The starting design was a 77-residue minibinder that laid two helices against the strands and loops of a bacterial protein, a putative cytotoxic translational repressor of a toxin-antitoxin stability system.

Target sequence: MNAIHWTAWAARQLRKLDRQHQRVLVEAVGQLEAMPHCRQVRALREHRYGYRLRVGDYRVLSDWDDEIRIVDIQEVSKRDERTYRH

Starting design: MTEKEELLKIIDDAINKLEKSEYILEVGVEFLEERKAENGGYLSKEEEELANFLKSQISIIDKKIDKLEAIEEKIKQ

Backbone model:
């Protein structure tokens, strides 16, 4: 089982959402504890982050470190309303 | 490799190419958004048109990925 770590940026993006969507996303992200044995996650190649999880209209971008068993949640964005880093 | 596995590989490769393209466009949007923030919320008309076009293409790519994932799911059944 992997530990789920939220970056400050991803946590900020999550907090901007209403509570219903926050609950749905936190529950879905919790499934990444089972990486690599979880559904609806896709490994990305030549991308800033290693993995993408789709949750309805939202995308969760993450990195998985198998050696230390951590999934770092790096970004949460909604289709058509994505917030970009400065 | 089975015929099913070959189809799933084609779909995965296509999705990954779309994800890479989407990422490149998102970097472009990020650059323009940073420029706008640095200029007090101002972008030229041409810069606004480019940002809007890139965002529209990102949306189109999202829909293509959605469709490919739906096809992938049917094949896995």
């Amino acid at each position: 089982m992997n530990a789920i770590h939220w970056t400050a940026w991803a946590a900020r993006q999550l907090r901007k959402l209403d509570r219903q969507h926050q609950r749905v996303l936190v529950e879905a992200v919790g499934q990444l504890e089972a990486m690599p044995h979880c559904r609806q996650v896709r490994a990305l190649r030549e991308h800033r982050y290693g993995y993408r999880l789709r949750v309805g209209d939202y995308r969760v971008l993450s990195d998985w470190d198998d050696e230390i068993r951590i999934v770092d949640i790096q970004e949460v964005s909604k289709r058509d309303e994505r917030t970009y880093r400065h | 490799m089975t015929e099913k596995e070959e189809l799933l590989k084609i779909i995965d490769d296509a999705i990954n190419k779309l994800e890479k393209s989407e990422y490149i466009l998102e970097v472009g949007v990020e650059f323009l958004e940073e420029r706008k923030a640095e200029n007090g919320g101002y972008l030229s008309k041409e810069e606004e048109e480019l940002a809007n076009f890139l965002k529209s293409q990102i949306s189109i790519i999202d829909k293509k990925i959605d469709k490919l994932e739906a096809i992938e799911e049917k094949i896995k059944q």

Binding was never measured; every structure and outcome described here was computed.

The target site was rich in arginine, and the binder met it largely with carboxylates. The binder's first helix ran from target Arg42 and Arg45 to Tyr84 and His86, while its second formed salt bridges with target Arg42, Arg52, Arg54, Arg79 and Arg82. Each new design was made from, and compared with, the current lead, initially this starting design.

Introducing Ile58Leu and Glu69Asp into the second helix decreased predicted affinity. Either residue at 58 only grazed target Arg82 and Tyr84. The shorter Asp69 kept the salt bridges to target Arg42, Arg52 and Arg54, but binder Asn16 lost its hydrogen bond to the backbone of target Ala43, possibly reflecting a small shift in seating.

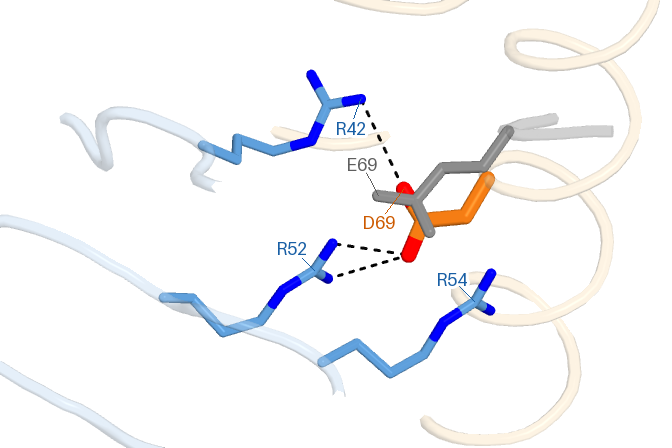
Glu69Asp, with the old side chain in gray, the new one in orange, and target Arg42, Arg52 and Arg54 in blue. Only one of the repeated predictions is pictured each time, with dashes for its possible hydrogen bonds; a bond that most other predictions lack is treated as absent in the text.

For Ile15Trp with Asn16Trp, in the first helix, predicted binding was far lower. Ile15 had rested against target Arg42, and Asn16 had hydrogen-bonded to the target backbone at Ala43 and Arg45. No reliable complex emerged, perhaps because adjacent indole rings were too bulky for so close an approach.

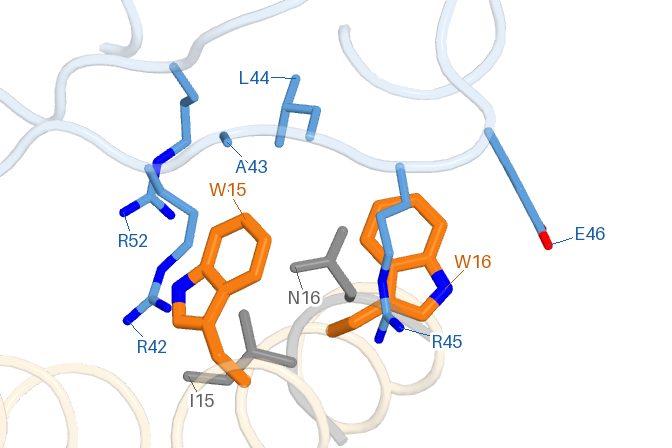
Ile15Trp and Asn16Trp beside target Arg42 through Glu46 and Arg52.

Asp13Glu and Glu22Lys yielded a binder expected to grip the target less firmly than the current lead. Position 13 lost its salt bridge to target Arg45. Position 22 gave up another, to target Arg82, and now held a positive charge near target Arg59. Lost pairing and new repulsion could both have contributed.

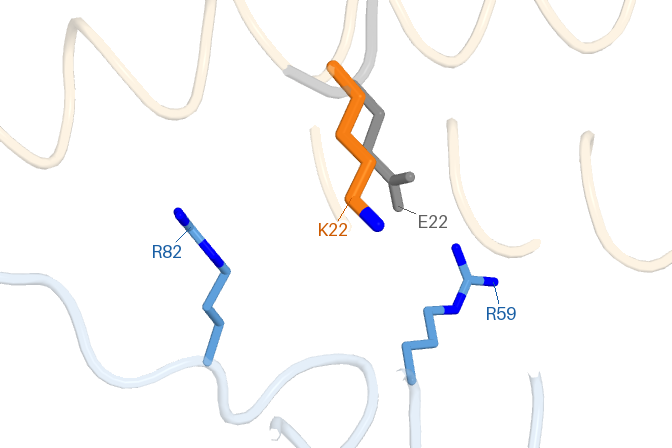
Glu22Lys with target Arg59 and Arg82.

Glu34Gln, late in the first helix, made the binder stick more tightly in the prediction, and this design became the current lead. Glu34 had lain against target His86, whereas the neutral amide of similar size only brushed it. The contacts did not explain the gain.

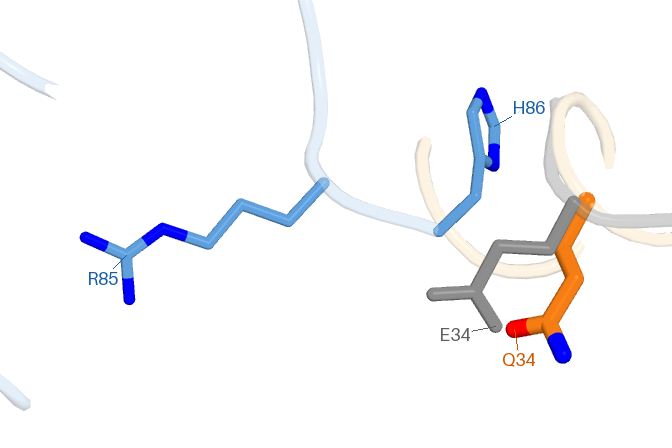
Glu34Gln with target Arg85 and His86.

The model suggested that Gln34Tyr, Ile65Val and Glu69Asp together greatly hindered recognition of the target. Gln34 had made light contact with target His86, and Ile65 with target Arg52 and Arg54, while Glu69 had bridged those arginines and Arg42. The variant could not be placed with confidence, so the cause remained unclear.

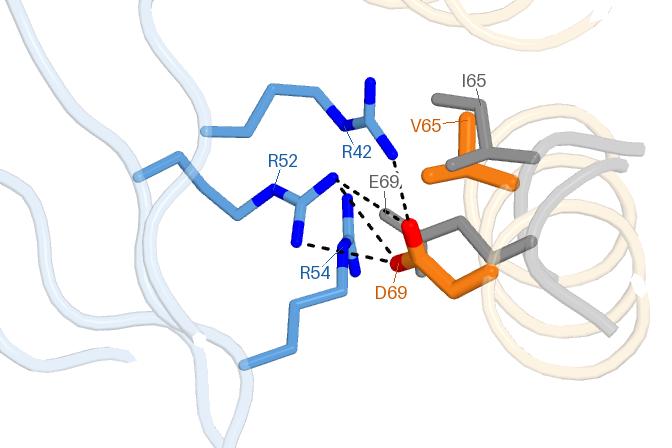
Glu69Asp and Ile65Val near target Arg42, Arg52 and Arg54.

Introducing Asp13Leu, Glu19Asn and Asp66Leu sharply decreased predicted affinity. The original acids had paired with the target's arginines: Asp13 with Arg45, Glu19 with Arg52, and Asp66 with Arg54 and Arg79. No dependable binding mode remained, plausibly because so much complementary charge was removed at once.

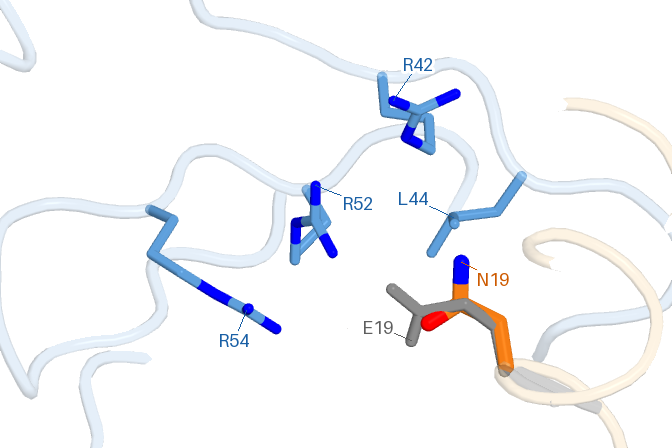
Glu19Asn, laid onto the earlier design's pose, with target Arg42, Leu44, Arg52 and Arg54.

For Asp66Tyr alone, computed binding was lower. The aspartate had formed salt bridges from the second helix to target Arg54 and Arg79. The tyrosine leaned against Arg79 instead, and although aromatic rings can associate well with arginine, that contact apparently did not repay the lost charge in this design.

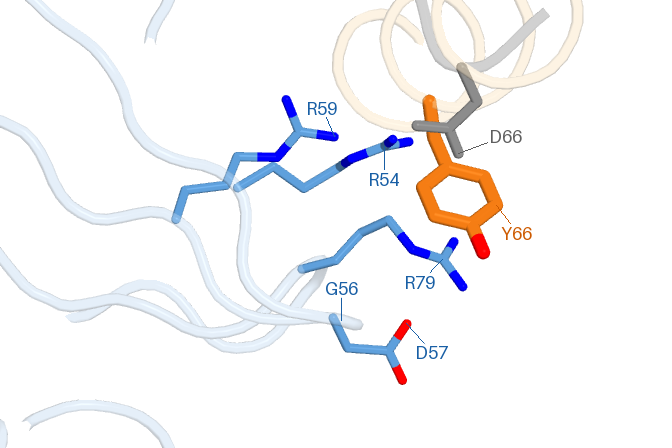
Asp66Tyr among target Arg54, Asp57, Arg59 and Arg79.

Asp62Asn, Glu69Asp and Glu72Ala gave a binder predicted to hold the target far less firmly. Asp62 had paired with target Arg82 and Glu72 with target Arg42, which Glu69 also engaged. The model found no convincing placement, consistent with a need for acids along the second helix, though no mutation could be singled out.

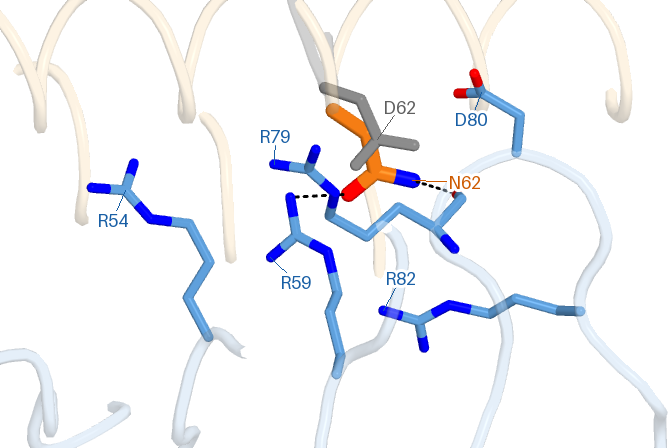
Asp62Asn with target Arg54, Arg59, Arg79, Asp80 and Arg82.

Put simply, Glu30Asp was predicted to make the binder stick less tightly. In the current lead, Glu30 reached from the first helix to form a salt bridge with target Arg48 while lying against Tyr84. Aspartate kept the tyrosine contact but lost the bridge. Since the charge was unchanged, reach was probably what mattered.

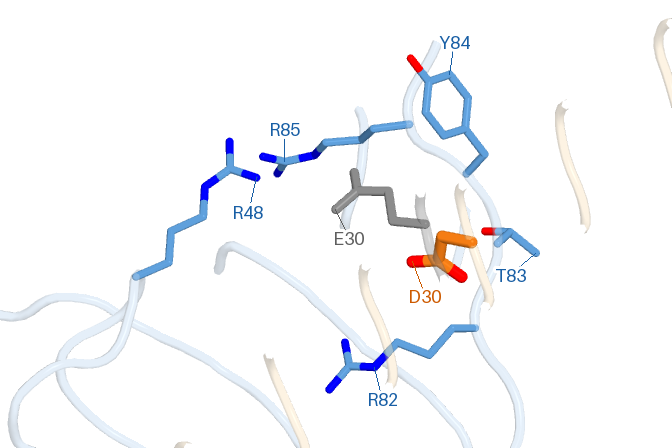
Glu30Asp with target Arg48 and Arg82 through Arg85.

The model suggested that Tyr23Met with Asp66Tyr enhanced recognition, and both were carried forward with Gln34. Met23 lay against target His47 and Arg48, as the tyrosine had, and binder Glu26 gained a salt bridge to that arginine. Tyr66 gave up the aspartate's bridges and only skimmed target Arg79. Because Asp66Tyr alone had been unfavorable in the same lead, the gain pointed to Met23, at least alongside Tyr66. Its flexible side chain may have let target Arg48 settle more favorably.

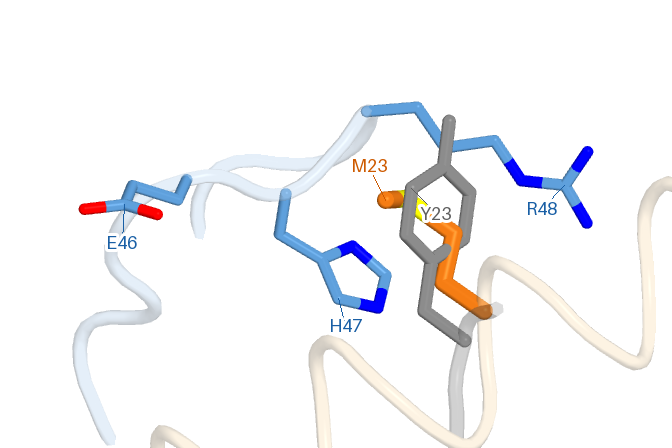
Tyr23Met against target Glu46, His47 and Arg48.

Introducing Ala37Tyr left predicted affinity about unchanged, and it was not retained. At the end of the first helix, the ring made fuller contact with target His86 than alanine had. Binder Glu33 also came against target Tyr84, while binder Asp62 lost its packing with target Arg79. These changes may have offset one another.

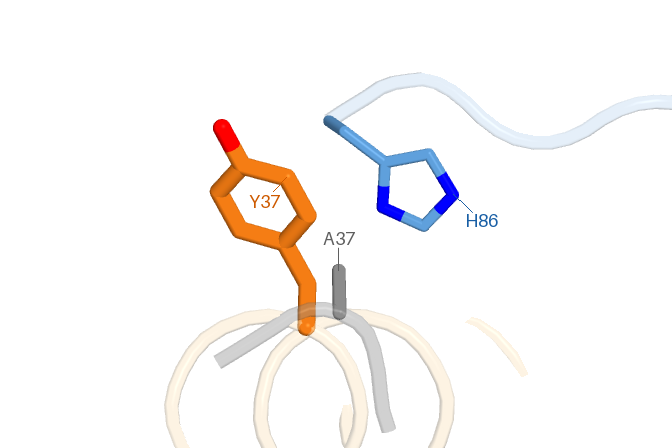
Ala37Tyr beside target His86.

For Glu19Gly with Ala37Leu, modelled binding was far lower, and no trustworthy complex was obtained. Ala37 had been marginal, near target His86, but Glu19 had rested on target Leu44 and paired with Arg52. Glycine offers neither interaction and tends to destabilize helices, making it the likelier, though unproven, cause.

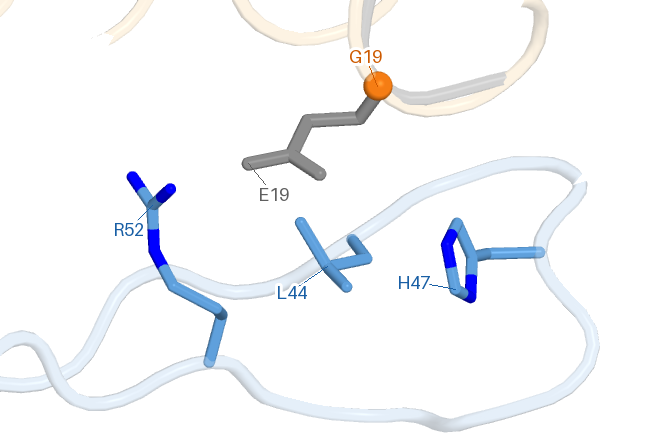
Glu19Gly, laid onto the earlier design's pose, with target Leu44, His47 and Arg52.

Met23Phe, Glu26Ser and Lys45Glu yielded a binder expected to grip much less firmly than the current lead. Phe23 preserved the packing against target His47 and Arg48, and binder position 45 made no consistent target contact in either form. Ser26, however, lost the glutamate's salt bridges to target Arg48, Arg59 and Arg82 and scarcely reached Tyr84. That loss seemed the best explanation, and new contacts elsewhere, including a bridge from binder Asp62 to target Arg59, did not compensate.

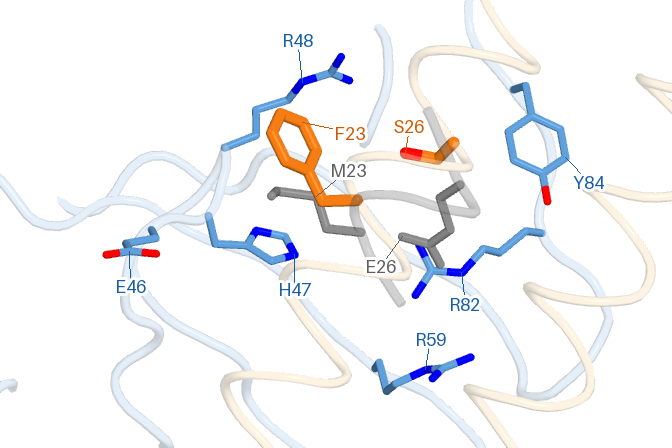
Met23Phe and Glu26Ser with target His47, Arg48, Arg59, Arg82 and Tyr84.

Asp62Arg and Ile65Lys made the binder stick far less tightly in the prediction, leaving its placement uncertain. Asp62 had touched target Arg79 and paired with Arg82, while Ile65 had sat at the edge of target Arg52. Positive side chains facing these arginines were presumably repelled.

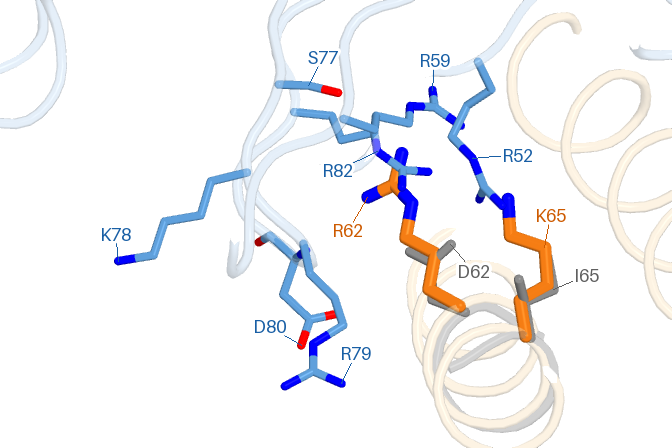
Asp62Arg and Ile65Lys, laid onto the earlier design's pose, with target Arg52, Arg59, Arg79 and Arg82.

The model suggested that Asn16Gln, Met23Tyr and Ile65Asp hindered recognition. Gln16 added a hydrogen bond to the backbone of target Ala43, and Asp65 replaced a glancing contact with salt bridges to target Arg52 and Arg54. Tyr23 still lay against target His47 and Arg48, but binder Glu26 lost its bridge to the latter. Giving up Met23, or the cost of stripping water from Asp65, may have outweighed the added polar contacts.

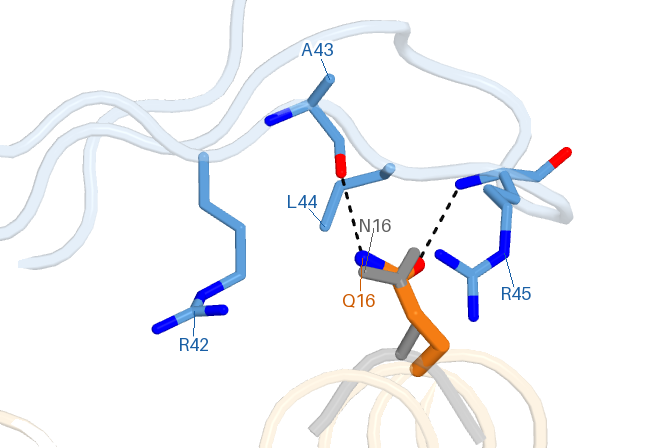
Asn16Gln alongside target Arg42, Ala43, Leu44 and Arg45.

Introducing Ile15Val, Asn16Gln and Glu22Met increased predicted affinity, and all three were kept. The smaller Val15 still rested on target Arg42. Gln16 hydrogen-bonded to the target backbone at both Ala43 and Arg45, whereas Asn16 in the preceding lead had reached only Arg45. Met22 surrendered salt bridges to target Arg59 and Arg82 and hardly touched either. The longer amide at 16 offered a plausible explanation, but its contribution was never isolated.

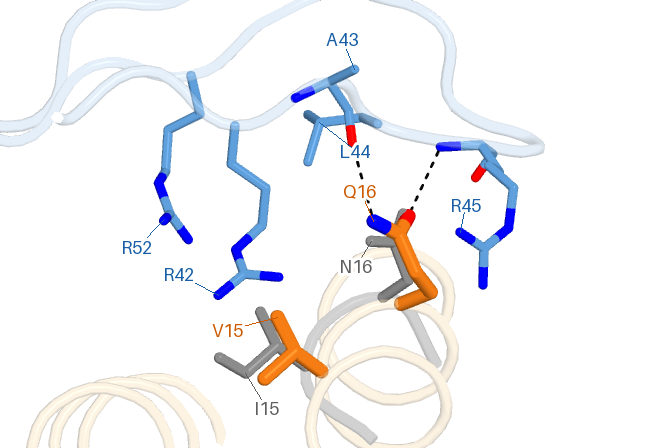
Asn16Gln and Ile15Val with target Arg42 through Arg45 and Arg52.

This design was the best overall, with a confidently modelled interface and predicted binding far better than at the start. It carried Ile15Val, Asn16Gln, Glu22Met, Tyr23Met, Glu34Gln and Asp66Tyr.

Final design: MTEKEELLKIIDDAVQKLEKSMMILEVGVEFLEQRKAENGGYLSKEEEELANFLKSQISIIDKKIYKLEAIEEKIKQ

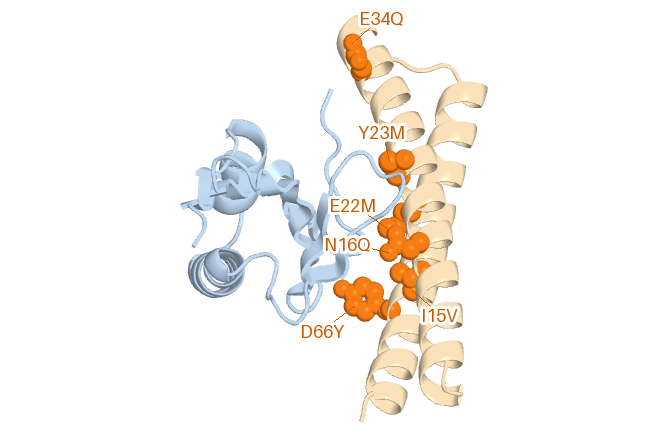
The final complex, with the target in pale blue, the binder in pale orange, and side chains that differ from the start as orange spheres.

The predictions favored an acidic binder face with enough reach to meet the target's arginines. On the binder's first helix, Asp12 and Asp13 paired with target Arg45, Glu19 with Arg52, Glu26 with Arg59 and Arg82, and Glu30 with Arg48. On the second, Asp62, Glu69 and Glu72 together engaged target Arg42, Arg52, Arg54 and Arg82. Between these charges, the favored binder had a compact hydrophobic residue at 15, an amide at 16 for the target backbone, methionine at 23 against target His47 and Arg48, and glutamine rather than glutamate at 34. The acids at 22 and 66 were dispensable in certain combinations. The predictions went against designs that faced the arginines with positive charges, shortened Glu30 or Glu69, removed Glu19, Glu26 or several acids together, or placed bulky rings at 15 and 16, although most of these mutations were tried only in combination.